Student: The target is the cyclic di-GMP phosphodiesterase response regulator RpfG, from Clostridia.

Target sequence: MLWNLTLALFYVLLARDRVTAIHCKNVAKYAAAIGNVLGLSPEEIKEVYIASLLHDVGKIGLPDRLLKTTRKYTRWEKQMVQQHVVIGRNLLASLGFSKAIVDGVYYHHERYDGMGYIKGLIGDQIPLFGRIIAIADTFDALTSKRPYRDPLPVHQAIGILKDSNGQFDPELLKCFLQSVELLRIDVR

Starting minibinder: SDVERLLEAVLLVLEILSRYFGDDDLFEAFLEFRRRVRRRGIESEDEIKRAIREFFDDVERLRRRRR

Here is the predicted structure of the unmutated complex.
């Protein structure tokens, strides 16, 4: 049941916004790799994979102009785009996904230093899956081909992550750096 | 079957999306999606993906008519 709902949501996202869906698929791989190095159980790894695969599912509900525009967002448009975490939380909760998965989606834009959104949670107040997805999400955003910019080399993206000045959970960032070698991401 | 279970999940997801956003065009497209897939006898995952794309094409078409 849960996997069929996960796959249904992913296919709906893929049809709505292919670039976002491909991004989410990559993020799920990186998040599972972090979970593996961290020592999460097989069940927890499955859950963080699902949370990561669906972390941007709330973008299904945003207007086309916000998803397709290349121009700088106004302050109001930025606030509307931020609502994708609220939309995603509400959608997944109403479909009966676990609290861990729902929280991963809702809090994946919180920053470890407390400067994120929607709640401004700080440090370990951020649920674990939110902290994991934040790293994986940022890395894919830096290294993936996008219609509007070229990807960065892996070593340059790693440098940016290391220079984030408290944006990420430092223990989880260490796990991610270990997982990069295991996944052989540097080869590409 | 696995395909039938996936299609039922898609129907549920699209229904919730159409009700959650309260958009008449989204709901009209959902009703058309439901009618279409029940008539066709969907037999594969690829047919489901295609039907979902048609749903969003319909939404866009309906929204353009309002302009």
């Amino acid at each position: 049941m849960l996997w069929n709902l996960t796959l249904a949501l992913f296919y709906v996202l893929l049809a709505r916004d292919r670039v976002t869906a491909i991004h989410c698929k990559n993020v799920a791989k990186y998040a599972a790799a972090i979970g593996n190095v961290l020592g999460l159980s097989p069940e927890e790894i499955k859950e963080v994979y699902i949370a990561s695969l669906l972390h941007d599912v709330g973008k299904i509900g945003l207007p086309d102009r916000l998803l397709k525009t290349t121009r700088k967002y106004t302050r109001w448009e930025k606030q509307m785009v931020q609502q994708h975490v609220v939309i995603g939380r509400n959608l997944l909760a109403s479909l009966g996904f676990s609290k861990a998965i729902v929280d991963g989606v809702y809090y994946h834009h919180e920053r470890y230093d407390g400067m994120g959104y929607i709640k401004g949670l700080i440090g370990d107040q951020i649920p674990l899956f939110g902290r994991i997805i934040a790293i994986a999400d940022t890395f894919d955003a830096l290294t993936s081909k996008r219609p509007y910019r070229d990807p960065l080399p892996v070593h340059q993206a790693i440098g940016i992550l290391k220079d984030s000045n408290g944006q990420f959970d430092p223990e989880l960032l260490k796990c991610f750096l270990q997982s990069v070698e295991l996944l052989r991401i540097d080869v590409r | 079957s696995d395909v039938e279970r996936l299609l039922e999940a898609v129907l549920l997801v699209l229904e919730i999306l159409s009700r959650y956003f309260g958009d008449d065009d989204l709901f009209e497209a959902f009703l058309e999606f439901r009618r279409r897939v029940r008539r066709r006898g969907i037999e594969s995952e690829d047919e489901i993906k295609r039907a979902i794309r048609e749903f969003f094409d319909d939404v866009e078409r309906l929204r353009r008519r309002r302009r």

Tutor: Every structure and outcome here is a computed prediction, not a laboratory measurement.

Student: After V13I, F56I and E60D, how well does the binder bind?

Tutor: Probably less well than the starting design, which remains the current lead. Ile13 adds the target's Leu95, and Asp60 still sits near a like charge, the target's Asp64. But where Phe56 rested against the target's Val12, Ala15 and Arg16, Ile56 only grazes Ala15. Losing that ring may hurt most, though the substitutions aren't separated.

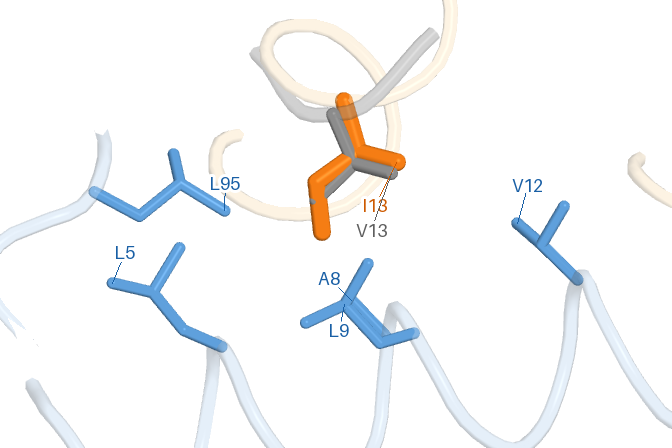
V13I near the target's Leu9 and Leu95, with the old side chain gray, the new one orange and target residues blue. Only one of the repeated predictions is pictured each time, with dashes for its possible hydrogen bonds; only those that persist from model to model count as bonds in the text.

Student: Suppose V59W is introduced. What happens to binding?

Tutor: It likely improves, making this mutant the current lead. Val59 has no lasting contact, whereas tryptophan reaches the target's Arg16, plausibly because a broad aromatic ring suits arginine's flat, charged end. The binder's Arg63 also gains a salt bridge to the target's Asp64.

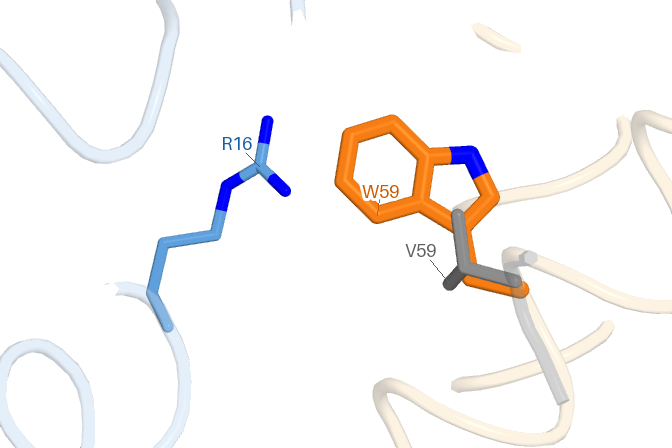
V59W beside the target's Arg16.

Student: Does the Y20I mutant bind more tightly than the current lead?

Tutor: No, about as tightly in the prediction, so Tyr20 stays. Tyrosine touches the target's Ile87 and hydrogen-bonds to Asn90. Isoleucine loses that bond but lies against Asn90 and Leu91, and the binder's Phe56 reaches the target's Ile60, perhaps compensating.

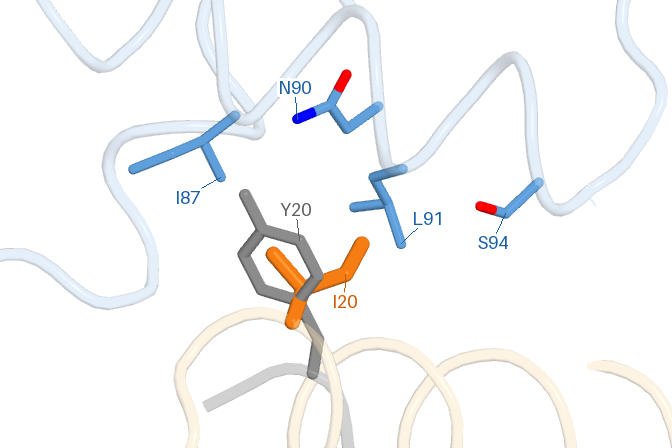
Y20I with the target's Ile87, Asn90 and Leu91.

Student: What's the verdict on R53Y?

Tutor: No real change is predicted, and it isn't kept. Arg53 only brushes the target's Ala15. Tyrosine settles against it, but covering one methyl group may offer little.

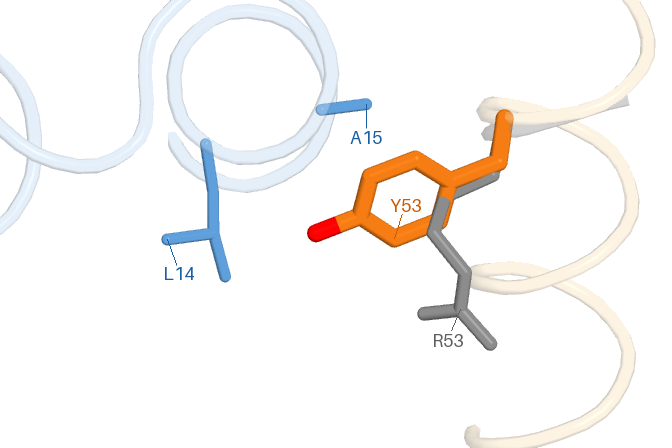
R53Y near the target's Leu14 and Ala15.

Student: How does binding fare after L12R, L62F and R63K?

Tutor: Probably far worse, so all are dropped. Arg12 still touches the target's Leu95, position 62 has no stable contact either way, and Lys63 keeps the salt bridge to the target's Asp64. The binder's Tyr20 loses its hydrogen bond, but these contacts don't explain so large a decline.

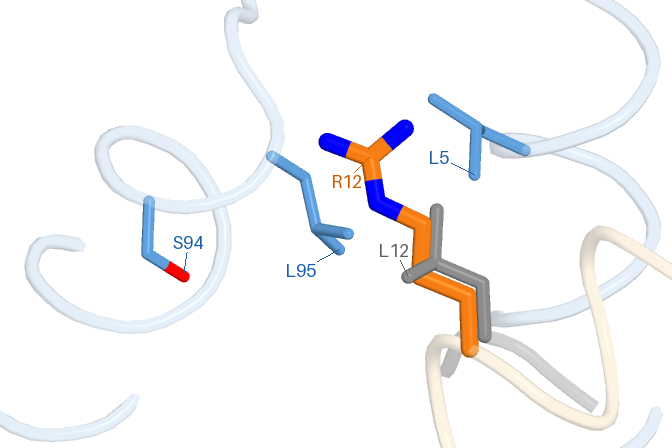
L12R with the target's Leu5, Ser94 and Leu95.

Student: What would K49E do?

Tutor: It would probably weaken binding, so Lys49 stays. Lysine lies along the target's Tyr11, while the shorter, negative glutamate meets Leu14 instead. The binder's Trp59 gains the target's Gly61, but Phe56 leaves Ala15 and Arg63 loses its salt bridge. Giving up Tyr11 may unsettle the binder's third helix.

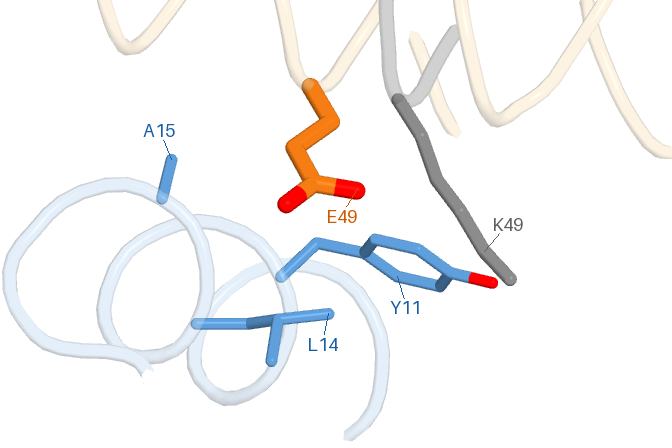
K49E with the target's Tyr11, Leu14 and Ala15.

Student: Does a mutant with I16V, F21L and R53Y bind more tightly?

Tutor: Yes, according to the prediction, and all three join V59W in the current lead. Val16 keeps the target's Leu95, Leu21 keeps Gly61 but lets go of Ile87, and Tyr53 covers Ala15. Since R53Y alone changes little, the smaller side chains may seat the first helix better, or the three may act together.

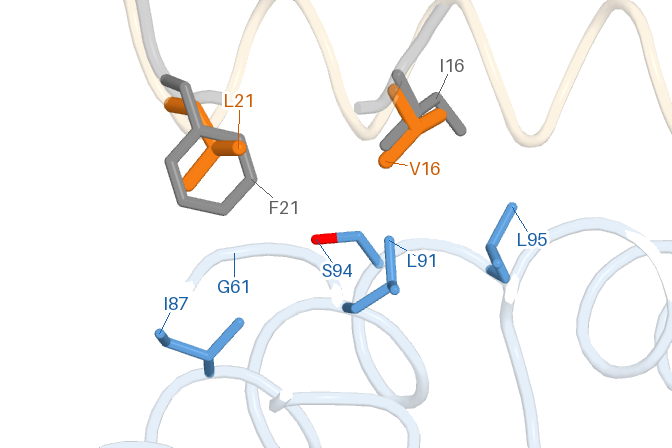
I16V and F21L near the target's Gly61, Ile87 and Leu95.

Student: What's the verdict on E60R?

Tutor: Indifferent, with no real change expected, so Glu60 stays. It has no persistent contact in the current lead, and arginine only brings a positive charge near the target's Arg16, apparently at little cost.

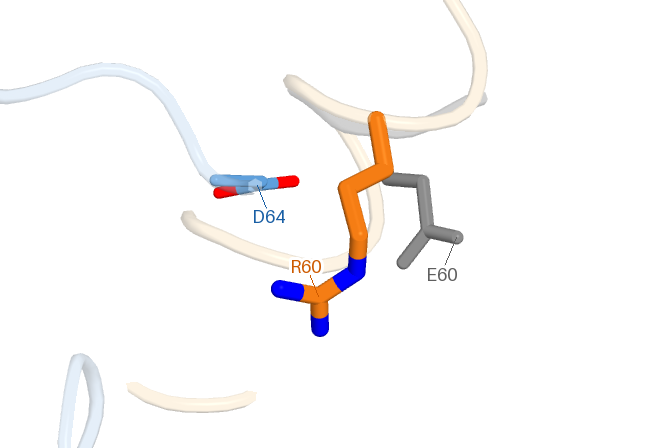
E60R near the target's Asp64.

Student: After K49M, A51L and E60R together, how well does it bind?

Tutor: Probably about as well as before, and none is kept. Met49 retains the target's Tyr11 and adds Leu14 and Ala15, while position 51 stays out of contact. Arg60 forms a salt bridge with the target's Asp64 but approaches the positive Arg16 and Lys68. The binder's Phe56 gains the target's Ile60, and Trp59 loses Arg16. Gains and losses may cancel.

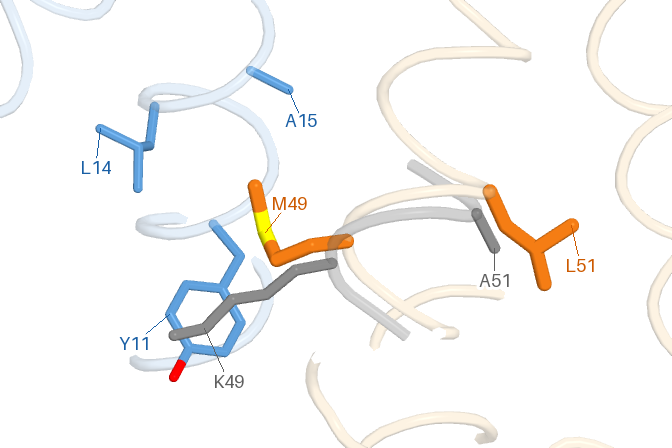
K49M and A51L, with the target's Tyr11, Leu14 and Ala15.

Student: Suppose L17R, Y53L and F56Y go in. What happens?

Tutor: Binding would probably weaken sharply, so the current lead stands. Beforehand, Leu17 touches the target's Ile60, Tyr53 its Ala15, and Phe56 its Val12, Ala15 and Arg16. The mutant can't be placed reliably, so its contacts are unknown. Burying a charge at 17 or a hydroxyl at 56 could be costly, but neither is tested alone.

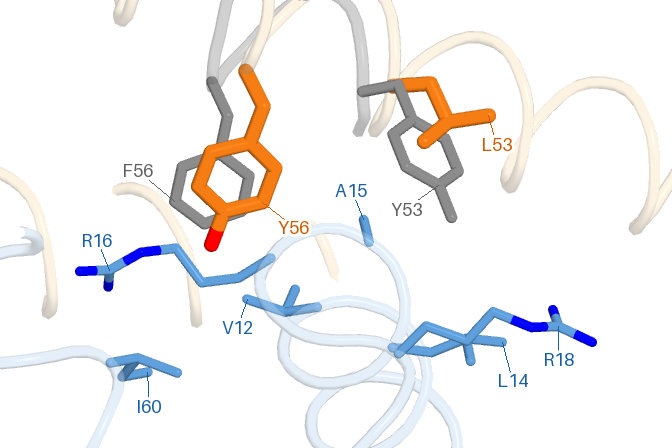
F56Y and Y53L with the target's Val12, Ala15, Arg16 and Ile60.

Student: Does the L12K mutant bind more tightly?

Tutor: No, it is predicted to match the current lead, which keeps Leu12. Lysine also touches the target's Leu95, presumably with its hydrocarbon stem. Positive charge here is therefore unlikely, by itself, to explain the decline in the mutant containing L12R.

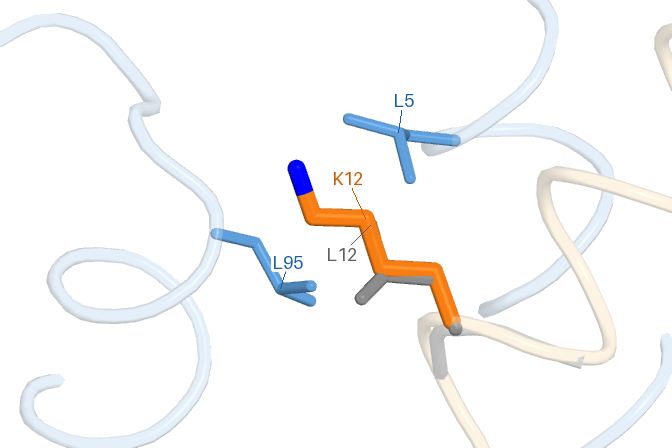
L12K beside the target's Leu5 and Leu95.

Student: What's the verdict on Y20I in the current lead?

Tutor: Again no real change is expected, and Tyr20 stays. Isoleucine gives up the target's Ile87 and the Asn90 hydrogen bond while gaining Leu91. The binder's Leu21 picks up Ile87, and Phe56 reaches the target's Ile60. Nonpolar contact seems able to replace that bond.

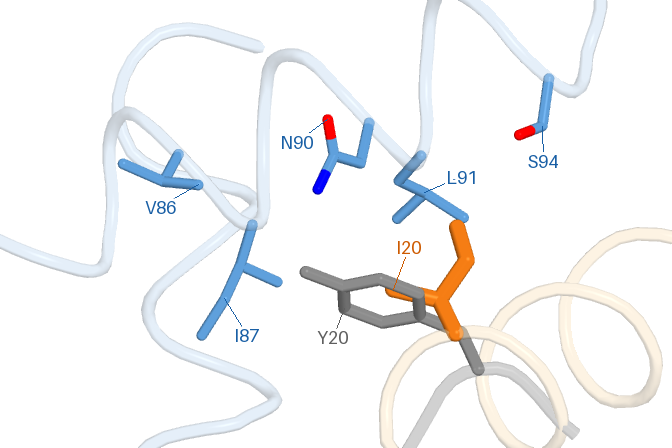
Y20I among the target's Val86, Ile87, Asn90 and Leu91.

Student: How well does it bind after L26F?

Tutor: Probably much as before, so Leu26 stays. Neither side chain, on the binder's second helix, holds a target contact. Tyr20 leaves the target's Ile87 and moves its hydrogen bond from Asn90 to Ser94, Val16 loses Leu95, and Phe56 gains Ile60, apparently to no net effect.

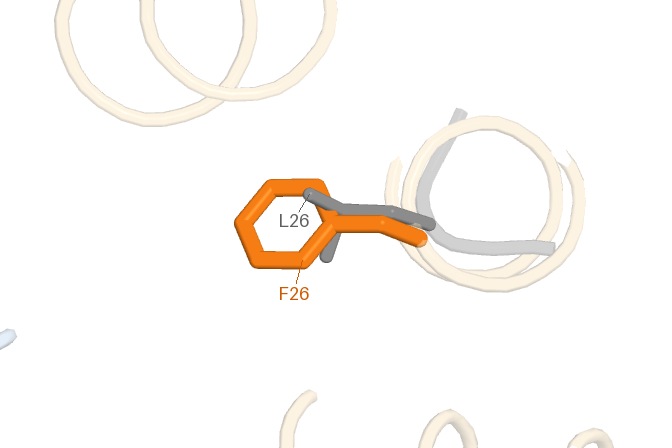
L26F, with no target residue close enough to draw.

Student: What would R19K do to binding?

Tutor: Probably very little, and it isn't adopted. The charge is preserved, and neither side chain consistently touches the target.

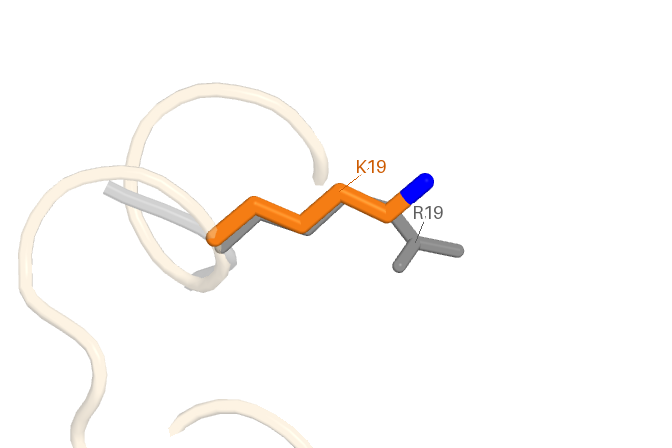
R19K, with no target residue near enough to show.

Student: Does the L17Y mutant bind more tightly than the current lead?

Tutor: No, less tightly in the prediction, so Leu17 stays. Leucine rests against the target's Ile60. Tyrosine keeps that contact, adds Gly61 and hydrogen-bonds to the Ile60 backbone. Those additions don't explain the loss; perhaps the larger, more polar side chain fits poorly.

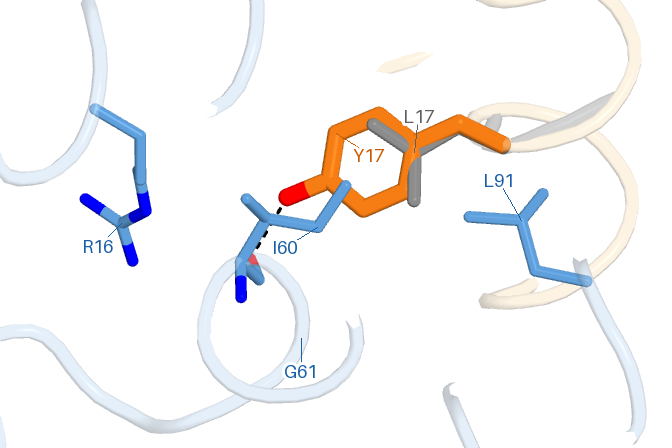
L17Y with the target's Arg16, Ile60, Gly61 and Leu91.

Student: Which design is best overall?

Tutor: The one carrying I16V, F21L, R53Y and V59W, which has a confidently modelled interface and is predicted to bind better than the start.

Final sequence: SDVERLLEAVLLVLEVLSRYLGDDDLFEAFLEFRRRVRRRGIESEDEIKRAIYEFFDDWERLRRRRR

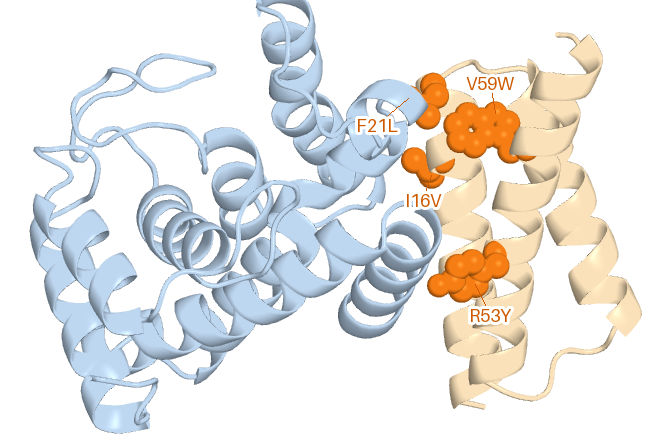
The whole final complex, with the target pale blue, the binder pale orange and side chains that differ from the start as orange spheres.

Student: What does this target want from a binder?

Tutor: The predictions favor a largely nonpolar face built from two helices. On the binder's first helix, Leu6, Ala9, Val10, Val13 and Leu14 cover the target's helix from Asn4 to Val12. Modest aliphatic side chains suit 16, 17 and 21, facing the target's Leu95, Ile60 and Gly61. Position 20 accepts tyrosine or isoleucine, and 12 accepts leucine or lysine.

On the third helix, Glu45, Lys49 and Ile52 meet the target's Tyr11, with methionine apparently tolerated at 49. Phenylalanine at 56 spans the target's Val12, Ala15 and Arg16, and tryptophan at 59, against Arg16, is the only substitution predicted to help alone. The binder's Arg63 pairs with the target's Asp64.

The predictions argue against glutamate at 49 and tyrosine at 17. Less certainly, since they come from combined mutants, they discourage replacing Phe56, putting arginine at 17, or combining L12R, L62F and R63K. An added hydrogen bond or salt bridge does not guarantee a better predicted fit.